The surface this binder covers is a loop, the end of a helix and several neighbouring strands. It belongs to a DUF1905 domain-containing protein from Clavibacter, and our binder is an antibody Fv.

The target: MDDDLPLDFTAPLEVWEARREFMTSVTVPVELGGMLQELGEAGRRGFGSVPVRVRVGLTTWRTSVFPKGDGTWMLPVKRAVRDAQALEVGGPVHVHLEPLG

The starting design: VH: EVQLQESGPSLVKPSQTLSLTCSVTGDSVGNDYLSWIRKFPGNKLEYMGYIKYSDKPVYHPSLKSRISITRDTSKNQYYLQLNSVTTEDTATYYCARGPGDYWGQGTSVTVSS VL: DIVLTQSPATLSVTPGDSVSLSCRASQSVELNLHWYQQKSHESPRLLIKYAFMKMSGIPSRFSGSGSGTDFTLSINSVETEDFGMYFCQQDEDDPETFGGGTKLEIK

The two are predicted to dock like this:
Amino acid sequence: MDDDLPLDFTAPLEVWEARREFMTSVTVPVELGGMLQELGEAGRRGFGSVPVRVRVGLTTWRTSVFPKGDGTWMLPVKRAVRDAQALEVGGPVHVHLEPLG
Amino acid sequence: EVQLQESGPSLVKPSQTLSLTCSVTGDSVGNDYLSWIRKFPGNKLEYMGYIKYSDKPVYHPSLKSRISITRDTSKNQYYLQLNSVTTEDTATYYCARGPGDYWGQGTSVTVSS
Amino acid sequence: DIVLTQSPATLSVTPGDSVSLSCRASQSVELNLHWYQQKSHESPRLLIKYAFMKMSGIPSRFSGSGSGTDFTLSINSVETEDFGMYFCQQDEDDPETFGGGTKLEIK
């Protein structure tokens, strides 16, 4: 299966489990989820997360995307990225994903 | 829903081979994989290894020389063999779907003379 | 191997108390940290995958947090059915490993 396509999408910044620690993510839309599912199954270990390189504006970092179970995927956006790119909860985030591996 | 059931001997002598079967009923493991995990006296868990739908097993490095994980998809059964056992292999043995989202009930194995 | 250190080893509490269980990894596992409950004479049960994603049917009083090396399982208002062992597990790197467990027991 092809694993060489970068993925671009825009999604709102969401909060999850924000009781004592303020954590945010964006949801990778379902139309891109099939490609991530195929990549996650190739050489899969564990629960099927996919390592990625992410770019938002001028900030690039490495993380994983995690399957949510409904065909969409969760991309964590940590505080340093929010601060560097002045992202606000509910606001749009333009994301460039490059699957690694 | 998937159901997992371990079976095999409860007592094995040192230097023998421990052989266990995991029978899977209900849903199959499909494209997921099956893991073997053991719990020692004192509540320590060890992930022993797993087998994917590709039939290529992955083993804990400390067990690699004496472990074998196989399957028979027509019977929906998975097998663990552990060669040359010692008293240190006394544990409760579990099979589990994937990394551990469904577990069998476990089977207690004692290695003793 | 990635070593997972759970603390405390034992928590003695009264039903209604809120508790936090710690799991610290010897190197970053990012979000590849999972929590299991094992009651006496039962098999382990997956509570939370990926540090914070509760499995279906897990009561709202359970929550997980953390990333990298420091992780917490929180139980808000412990109920009598919550007593037992709690284990963390990582699958970031082979071999997959478990923590030593925290025993949650009635005071």

Numbering is sequential along each chain. Binder residues are called heavy or light, and residues without a chain name are the target's. The loop runs from Gly43 to Ser49, the helix carries Glu41, and the strands present Trp16, Phe66, Pro67 and Met74.

Every structure here is computed, and every effect comes from comparing predicted interfaces, with nothing measured. Each step mutates the best design so far, which we call the template.

## Step 1: light Asn32Phe/Tyr50Pro

In CDR-L1, light Asn32 grazes Ser49 and Phe66. In CDR-L2, light Tyr50 hydrogen-bonds to the Phe47 backbone and packs against Phe47, Phe66 and Pro67. The predicted outcome is a loss of affinity, and the template stays. No reliable pose emerges, so we can only suspect that proline cannot replace that broad aromatic contact.

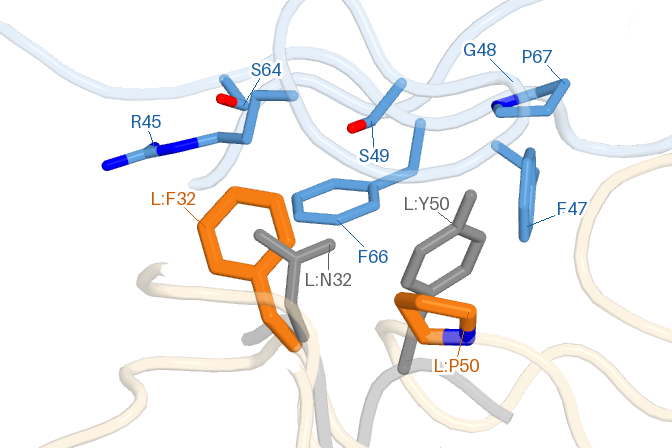
Light Asn32Phe/Tyr50Pro near Phe47, Ser49 and Phe66, with old side chains gray, new ones orange and target residues blue. Dashes in these pictures mark polar contacts in a single prediction; the text goes by what most predictions agree on, which may be fewer bonds.

## Step 2: heavy Tyr53Arg, light His34Phe

Heavy Tyr53, in CDR-H2, just brushes Glu41, while light His34, in CDR-L1, rests on Phe47. Swapped into the template, the pair greatly boosts predicted binding, and we keep both. The arginine forms a salt bridge and a backbone hydrogen bond with Glu41, and the phenylalanine stays against Phe47. Complementary charge and a less polar ring could each contribute.

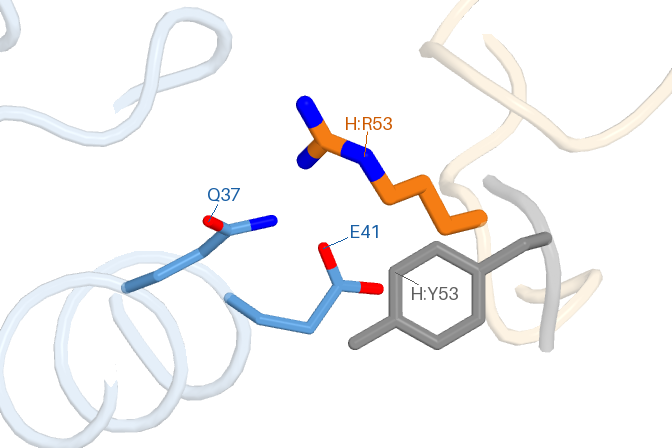
Heavy Tyr53Arg near Gln37 and Glu41, with the old binder laid onto the new pose.

## Step 3: heavy Pro99Gly, light Phe34His

Heavy Pro99, in CDR-H3, now has no steady contact, and light Phe34 lies against Phe47. With these mutations, modelled affinity slips, and the template stands. The pose shifts, and the glycine gains a backbone-to-backbone hydrogen bond with Gly46. Histidine still touches Phe47, but may be too polar a partner for it.

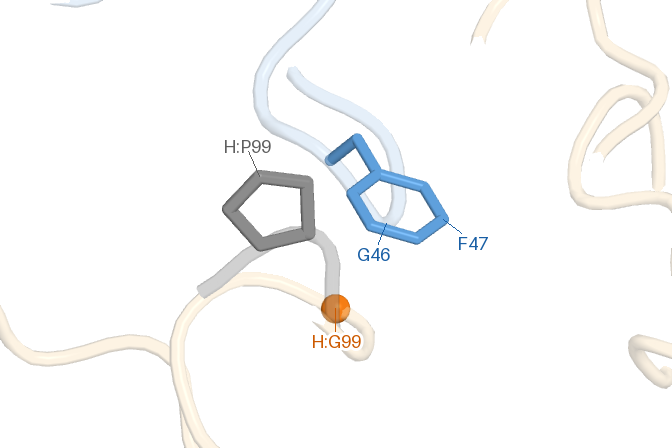
Heavy Pro99Gly near Gly46 and Phe47, with the old binder laid onto the new pose.

## Step 4: heavy Ser54Tyr, light Met53Ile

Heavy Ser54 hydrogen-bonds to Glu41, and light Met53 lies across Trp16, Lys68 and Met74. This variant is predicted to bind less tightly, so we discard it. The pose moves, and neither replacement holds a contact. Branched isoleucine may lack methionine's reach, and tyrosine may be too bulky beside the helix.

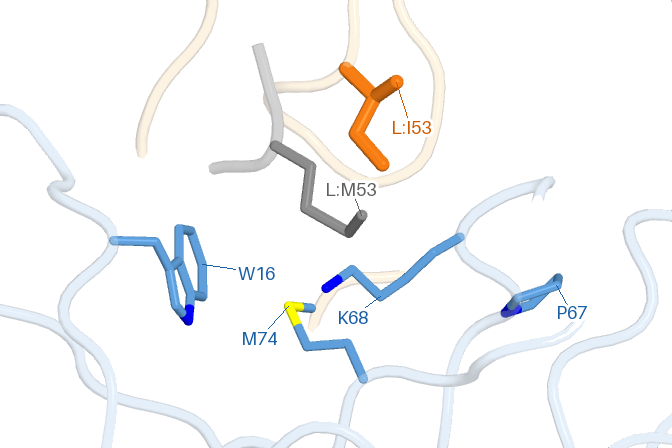
Light Met53Ile near Trp16, Lys68 and Met74.

## Step 5: light Tyr50Glu/Asp91Thr

Light Tyr50 sits on Phe66 and Pro67. Light Asp91, in CDR-L3, packs against Gly46 and Phe47 and hydrogen-bonds to their backbone. Relative to the template, these mutations make a far poorer predicted binder, and we drop them. There is no trustworthy pose, but plausibly a charge suits the hydrophobic patch badly, and threonine cannot reproduce aspartate's hold on the loop.

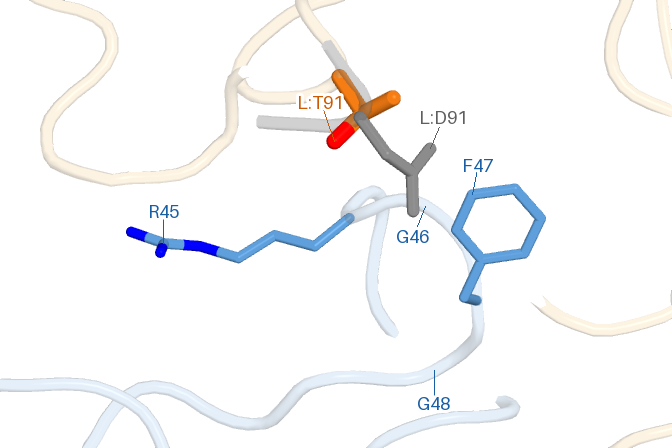
Light Asp91Thr near Arg45, Gly46 and Phe47.

## Step 6: light Leu31Lys/Asp93Arg

Light Leu31 packs on Phe66 and Pro76, and light Asp93 forms a salt bridge with Arg44. Carrying these mutations, the binder is expected to be much weaker, and the template stays. The pose is uncertain. Adding positive charge beside both a nonpolar patch and a target arginine is a likely cause.

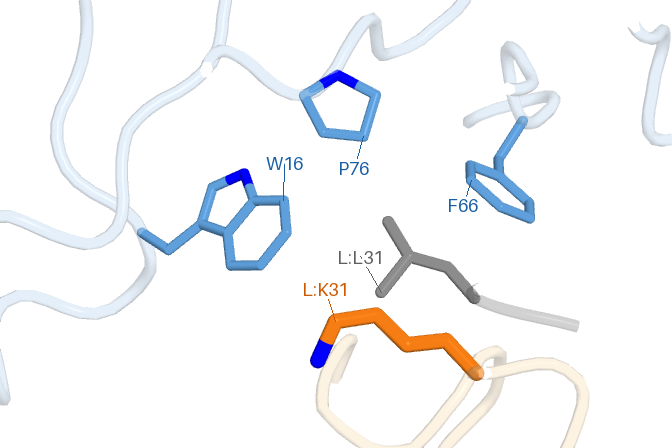
Light Leu31Lys near Trp16, Phe66 and Pro76.

## Step 7: light Phe52Tyr/Asp91Trp

Light Phe52 touches Trp16, Met23 and Met74, while light Asp91 holds the loop backbone. The prediction is a loss of affinity, so neither mutation is kept. Tyrosine loses Met74. Tryptophan still packs on Gly46 and Phe47 but without the hydrogen bonds, which suggests that bulk is no substitute for a carboxylate here.

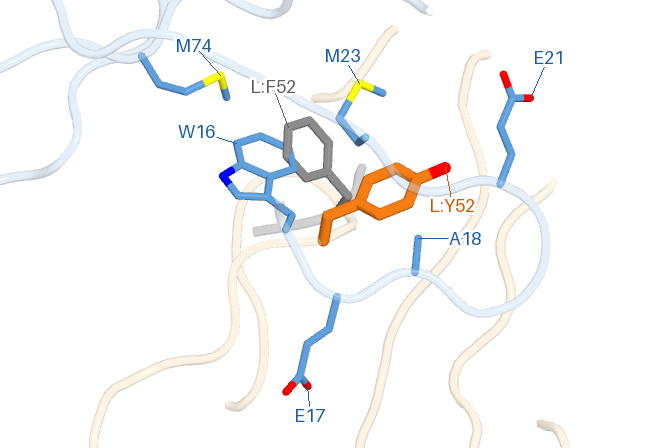
Light Phe52Tyr near Trp16, Met23 and Met74.

## Step 8: light Phe52Ser/Glu92Ala

We return to light Phe52 on its hydrophobic patch, along with light Glu92, which pairs with Arg45. The change severely impairs modelled binding and is set aside. Serine only skims Trp16, and alanine offers Arg45 just a backbone hydrogen bond. Lost packing and a lost salt bridge could both matter.

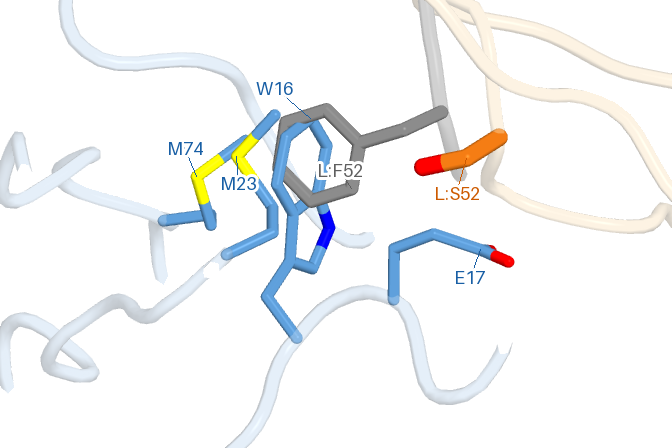
Light Phe52Ser near Trp16, Met23 and Met74.

## Step 9: heavy Tyr50Leu/Ser54Ala

Heavy Tyr50 leans on Gly46, and heavy Ser54 bonds to Glu41. Here predicted affinity is roughly preserved, and we stay with the template. Leucine hardly reaches Gly46 and alanine has no steady partner, while light-chain contacts rearrange. Apparently the original contacts are dispensable, or can be made up elsewhere.

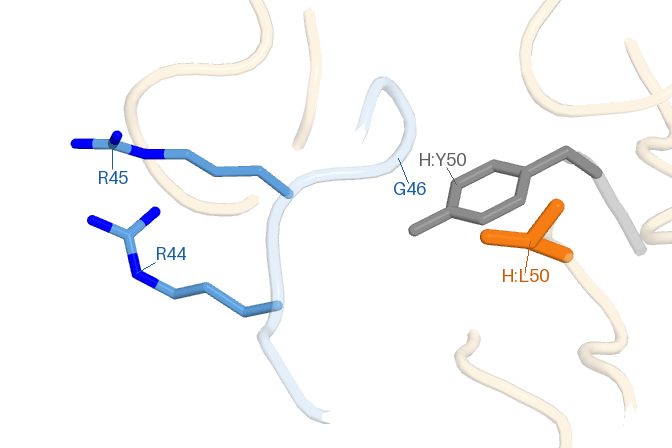
Heavy Tyr50Leu near Arg45 and Gly46.

## Step 10: heavy Ser54Asn, light Gln89Asn

Heavy Ser54 again starts on Glu41, and light Gln89, in CDR-L3, packs against Phe47. This variant is computed to bind far less tightly, and we leave it behind. Both contacts vanish as the pose shifts. Since losing the serine was tolerated in step 9, shortening light Gln89 is a suspect, though an unproven one.

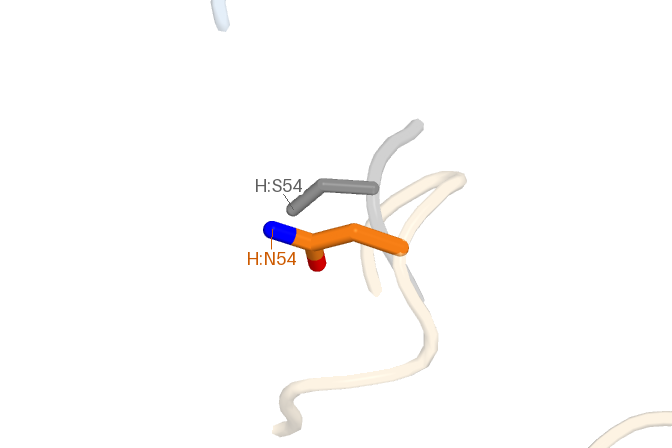
Heavy Ser54Asn, with the old binder laid onto the new pose and no target residue close enough to draw.

## Step 11: heavy Ser54Pro, light Glu92Gly

The outgoing residues bond to Glu41 and Arg45, respectively. Relative to the template, the result is a much poorer binder in the model, and it is not kept. Proline makes no steady contact, glycine merely brushes Arg44, and light Asp91 lets go of Gly46. Besides removing a salt bridge, glycine may loosen CDR-L3.

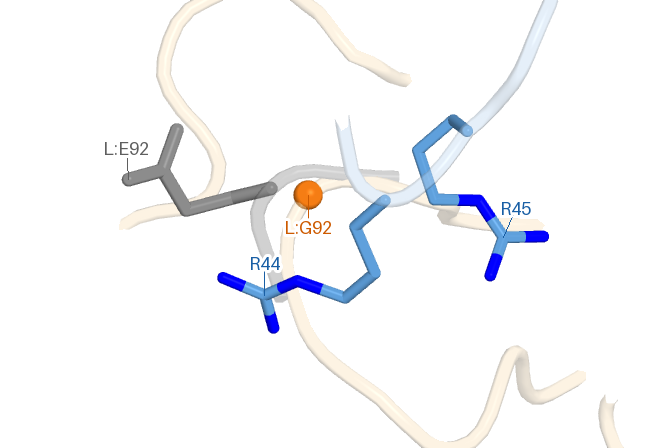
Light Glu92Gly near Arg44 and Arg45.

## Step 12: heavy Pro99Gly, light Tyr50Phe

Heavy Pro99 has no steady partner, and light Tyr50 covers Phe66 and Pro67. Carrying both mutations, the binder is predicted to be stronger, and it becomes our template. In a shifted pose, the glycine bonds to the Gly46 backbone, using an amide hydrogen that proline lacks. The phenylalanine adds Phe47 and Ser49 to its contacts, and light framework residues Leu46 and Lys49 also close on Phe47. The same glycine was part of a loss in step 3, so its partner mutation evidently matters.

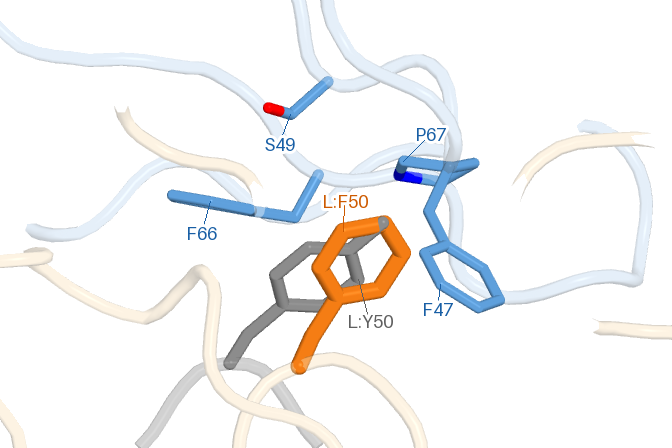
Light Tyr50Phe near Phe47, Ser49, Phe66 and Pro67.

## Step 13: heavy Gly99Asn, light Phe34Tyr

Heavy Gly99 bonds to Gly46, and light Phe34 packs on Phe47. The predicted outcome is a large loss of affinity, leaving the template in place. The pose shifts, both contacts go, and light Leu46, Lys49 and Phe50 also release Phe47, which the asparagine only grazes. This pocket may have little room for extra polar atoms.

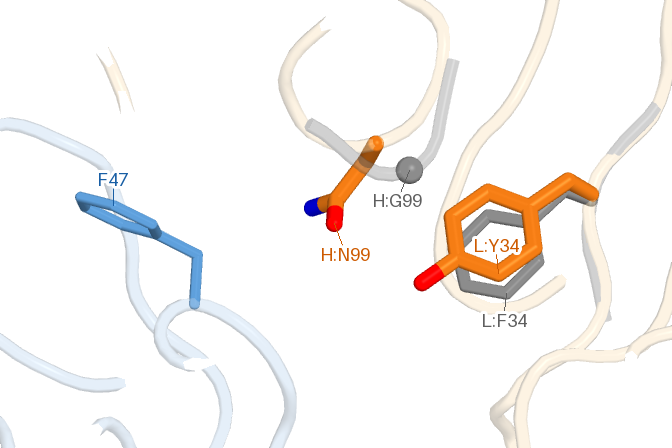
Heavy Gly99Asn and light Phe34Tyr near Phe47, with the old binder laid onto the new pose.

## Step 14: light Phe34Met/Glu92Arg

These positions face Phe47 and Arg45, respectively. Swapped in, the mutations impair predicted binding, and we drop them. Methionine still packs on Phe47. The arginine makes a backbone hydrogen bond to Arg45, but puts like charges together where there was a salt bridge, a plausible source of the loss.

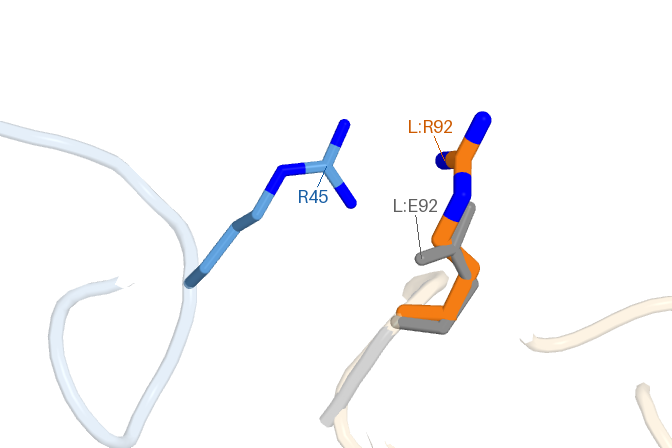
Light Glu92Arg beside Arg45.

## Step 15: heavy Lys52Ile, light Phe34Ile

Heavy Lys52 hydrogen-bonds to the Gly43 backbone, and light Phe34 meets Phe47. With the two isoleucines, modelled affinity falls sharply, and the template stands. No dependable pose is found. Isoleucine cannot supply lysine's hydrogen bond, and it may fit Phe47 less well than a flat ring.

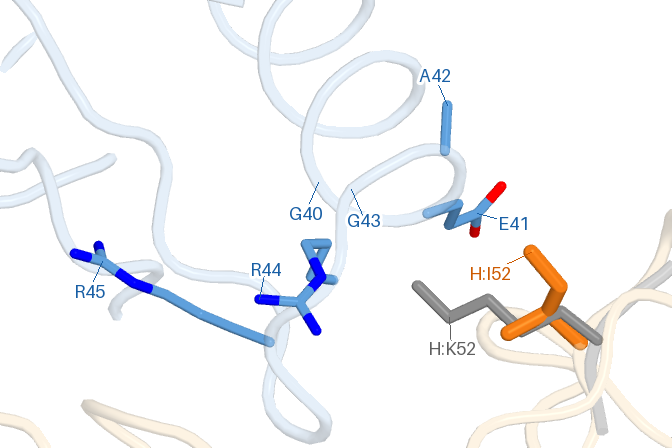
Heavy Lys52Ile near Ala42, Gly43 and Arg44, with the variant laid onto the earlier design's pose.

## Step 16: heavy Arg53Lys/Ser54Asp

In the current template, heavy Arg53 forms a salt bridge with Glu38, and heavy Ser54 has no steady contact. This variant is predicted to bind more tightly, and we carry both mutations forward. Lysine only brushes Glu41, aspartate finds no partner, and light Glu30 gains packing on Thr63. These contacts do not really explain the gain.

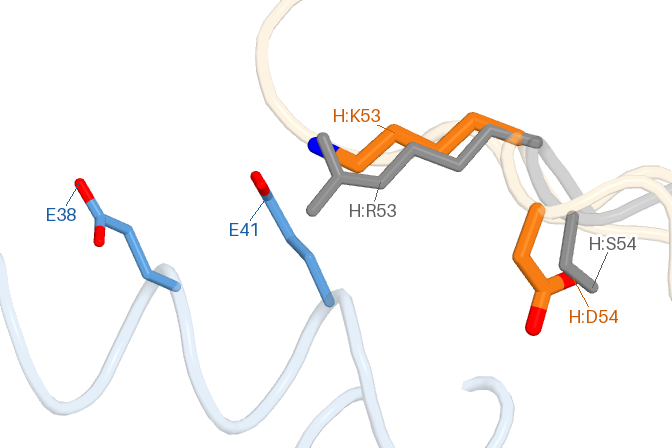
Heavy Arg53Lys/Ser54Asp near Glu38 and Glu41.

## Step 17: heavy Val29Ile/Tyr33Leu

In CDR-H1, heavy Val29 makes no steady contact, whereas heavy Tyr33 hydrogen-bonds to the Arg44 backbone and packs on Arg45 and Gly46. The pair makes a poorer predicted binder and is discarded. Isoleucine remains out of contact, and leucine retains only Gly46. The tyrosine's ring and hydroxyl are probably missed.

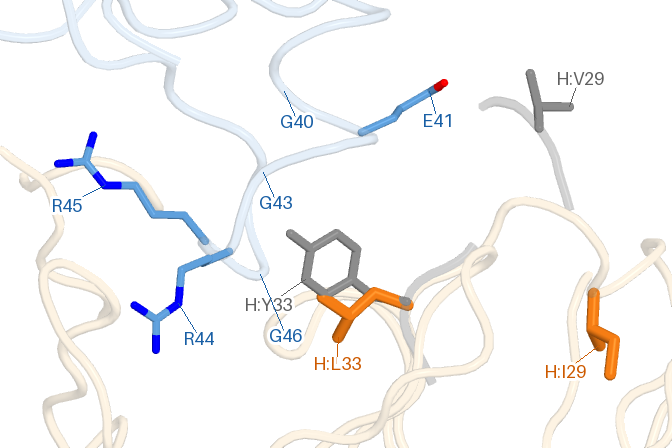
Heavy Val29Ile/Tyr33Leu near Arg44, Arg45 and Gly46.

## Step 18: heavy Lys53Tyr, light Phe34Met

Heavy Lys53 skims Glu41, and light Phe34 packs on Phe47. Carrying these mutations, the binder is expected to be weaker, so the template stays. Tyrosine settles on Ala42, methionine keeps Phe47, and light Glu96 loses its hydrogen bond to Gly46. The cost could be the missing positive charge near the acidic helix, or the missing ring beside Phe47.

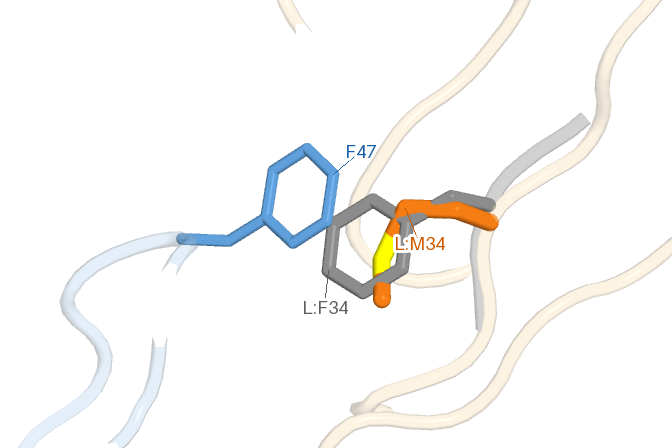
Light Phe34Met beside Phe47.

## What this target wants

The best design is the template from step 16, with heavy Tyr53Lys/Ser54Asp/Pro99Gly and light His34Phe/Tyr50Phe. Its interface is modelled with confidence, and it is predicted to bind far better than the start.

Its sequence: VH: EVQLQESGPSLVKPSQTLSLTCSVTGDSVGNDYLSWIRKFPGNKLEYMGYIKKDDKPVYHPSLKSRISITRDTSKNQYYLQLNSVTTEDTATYYCARGGGDYWGQGTSVTVSS VL: DIVLTQSPATLSVTPGDSVSLSCRASQSVELNLFWYQQKSHESPRLLIKFAFMKMSGIPSRFSGSGSGTDFTLSINSVETEDFGMYFCQQDEDDPETFGGGTKLEIK

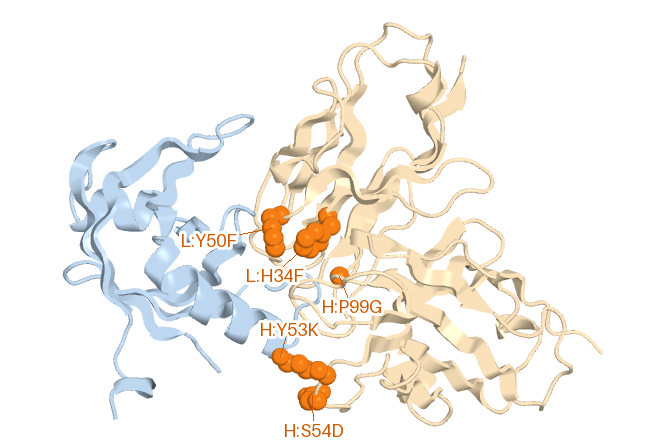
The final complex, with the target pale blue, the binder pale orange and side chains that differ from the start as orange spheres.

Because the mutations came in pairs, preferences at single positions are inferences. The predictions favor enclosing Phe47, with phenylalanine at light 34 and 50 and with light Gln89 retained. On the strands they favor hydrophobic side chains: light Leu31, Phe52 and Met53.

Along the loop, they favor hydrogen bonds to the target's backbone, from heavy Tyr33, Lys52 and Gly99 and from light Asp91. Acidic residues at light 92 and 93 suit the loop's arginines, and a positive residue at heavy 53 seems to suit the acidic helix. Heavy 50 and 54 look less important as direct contacts.

What the predictions advise against is putting charge on the hydrophobic patch, placing positive residues opposite Arg44 and Arg45, or giving up the side chains that hold the loop's backbone.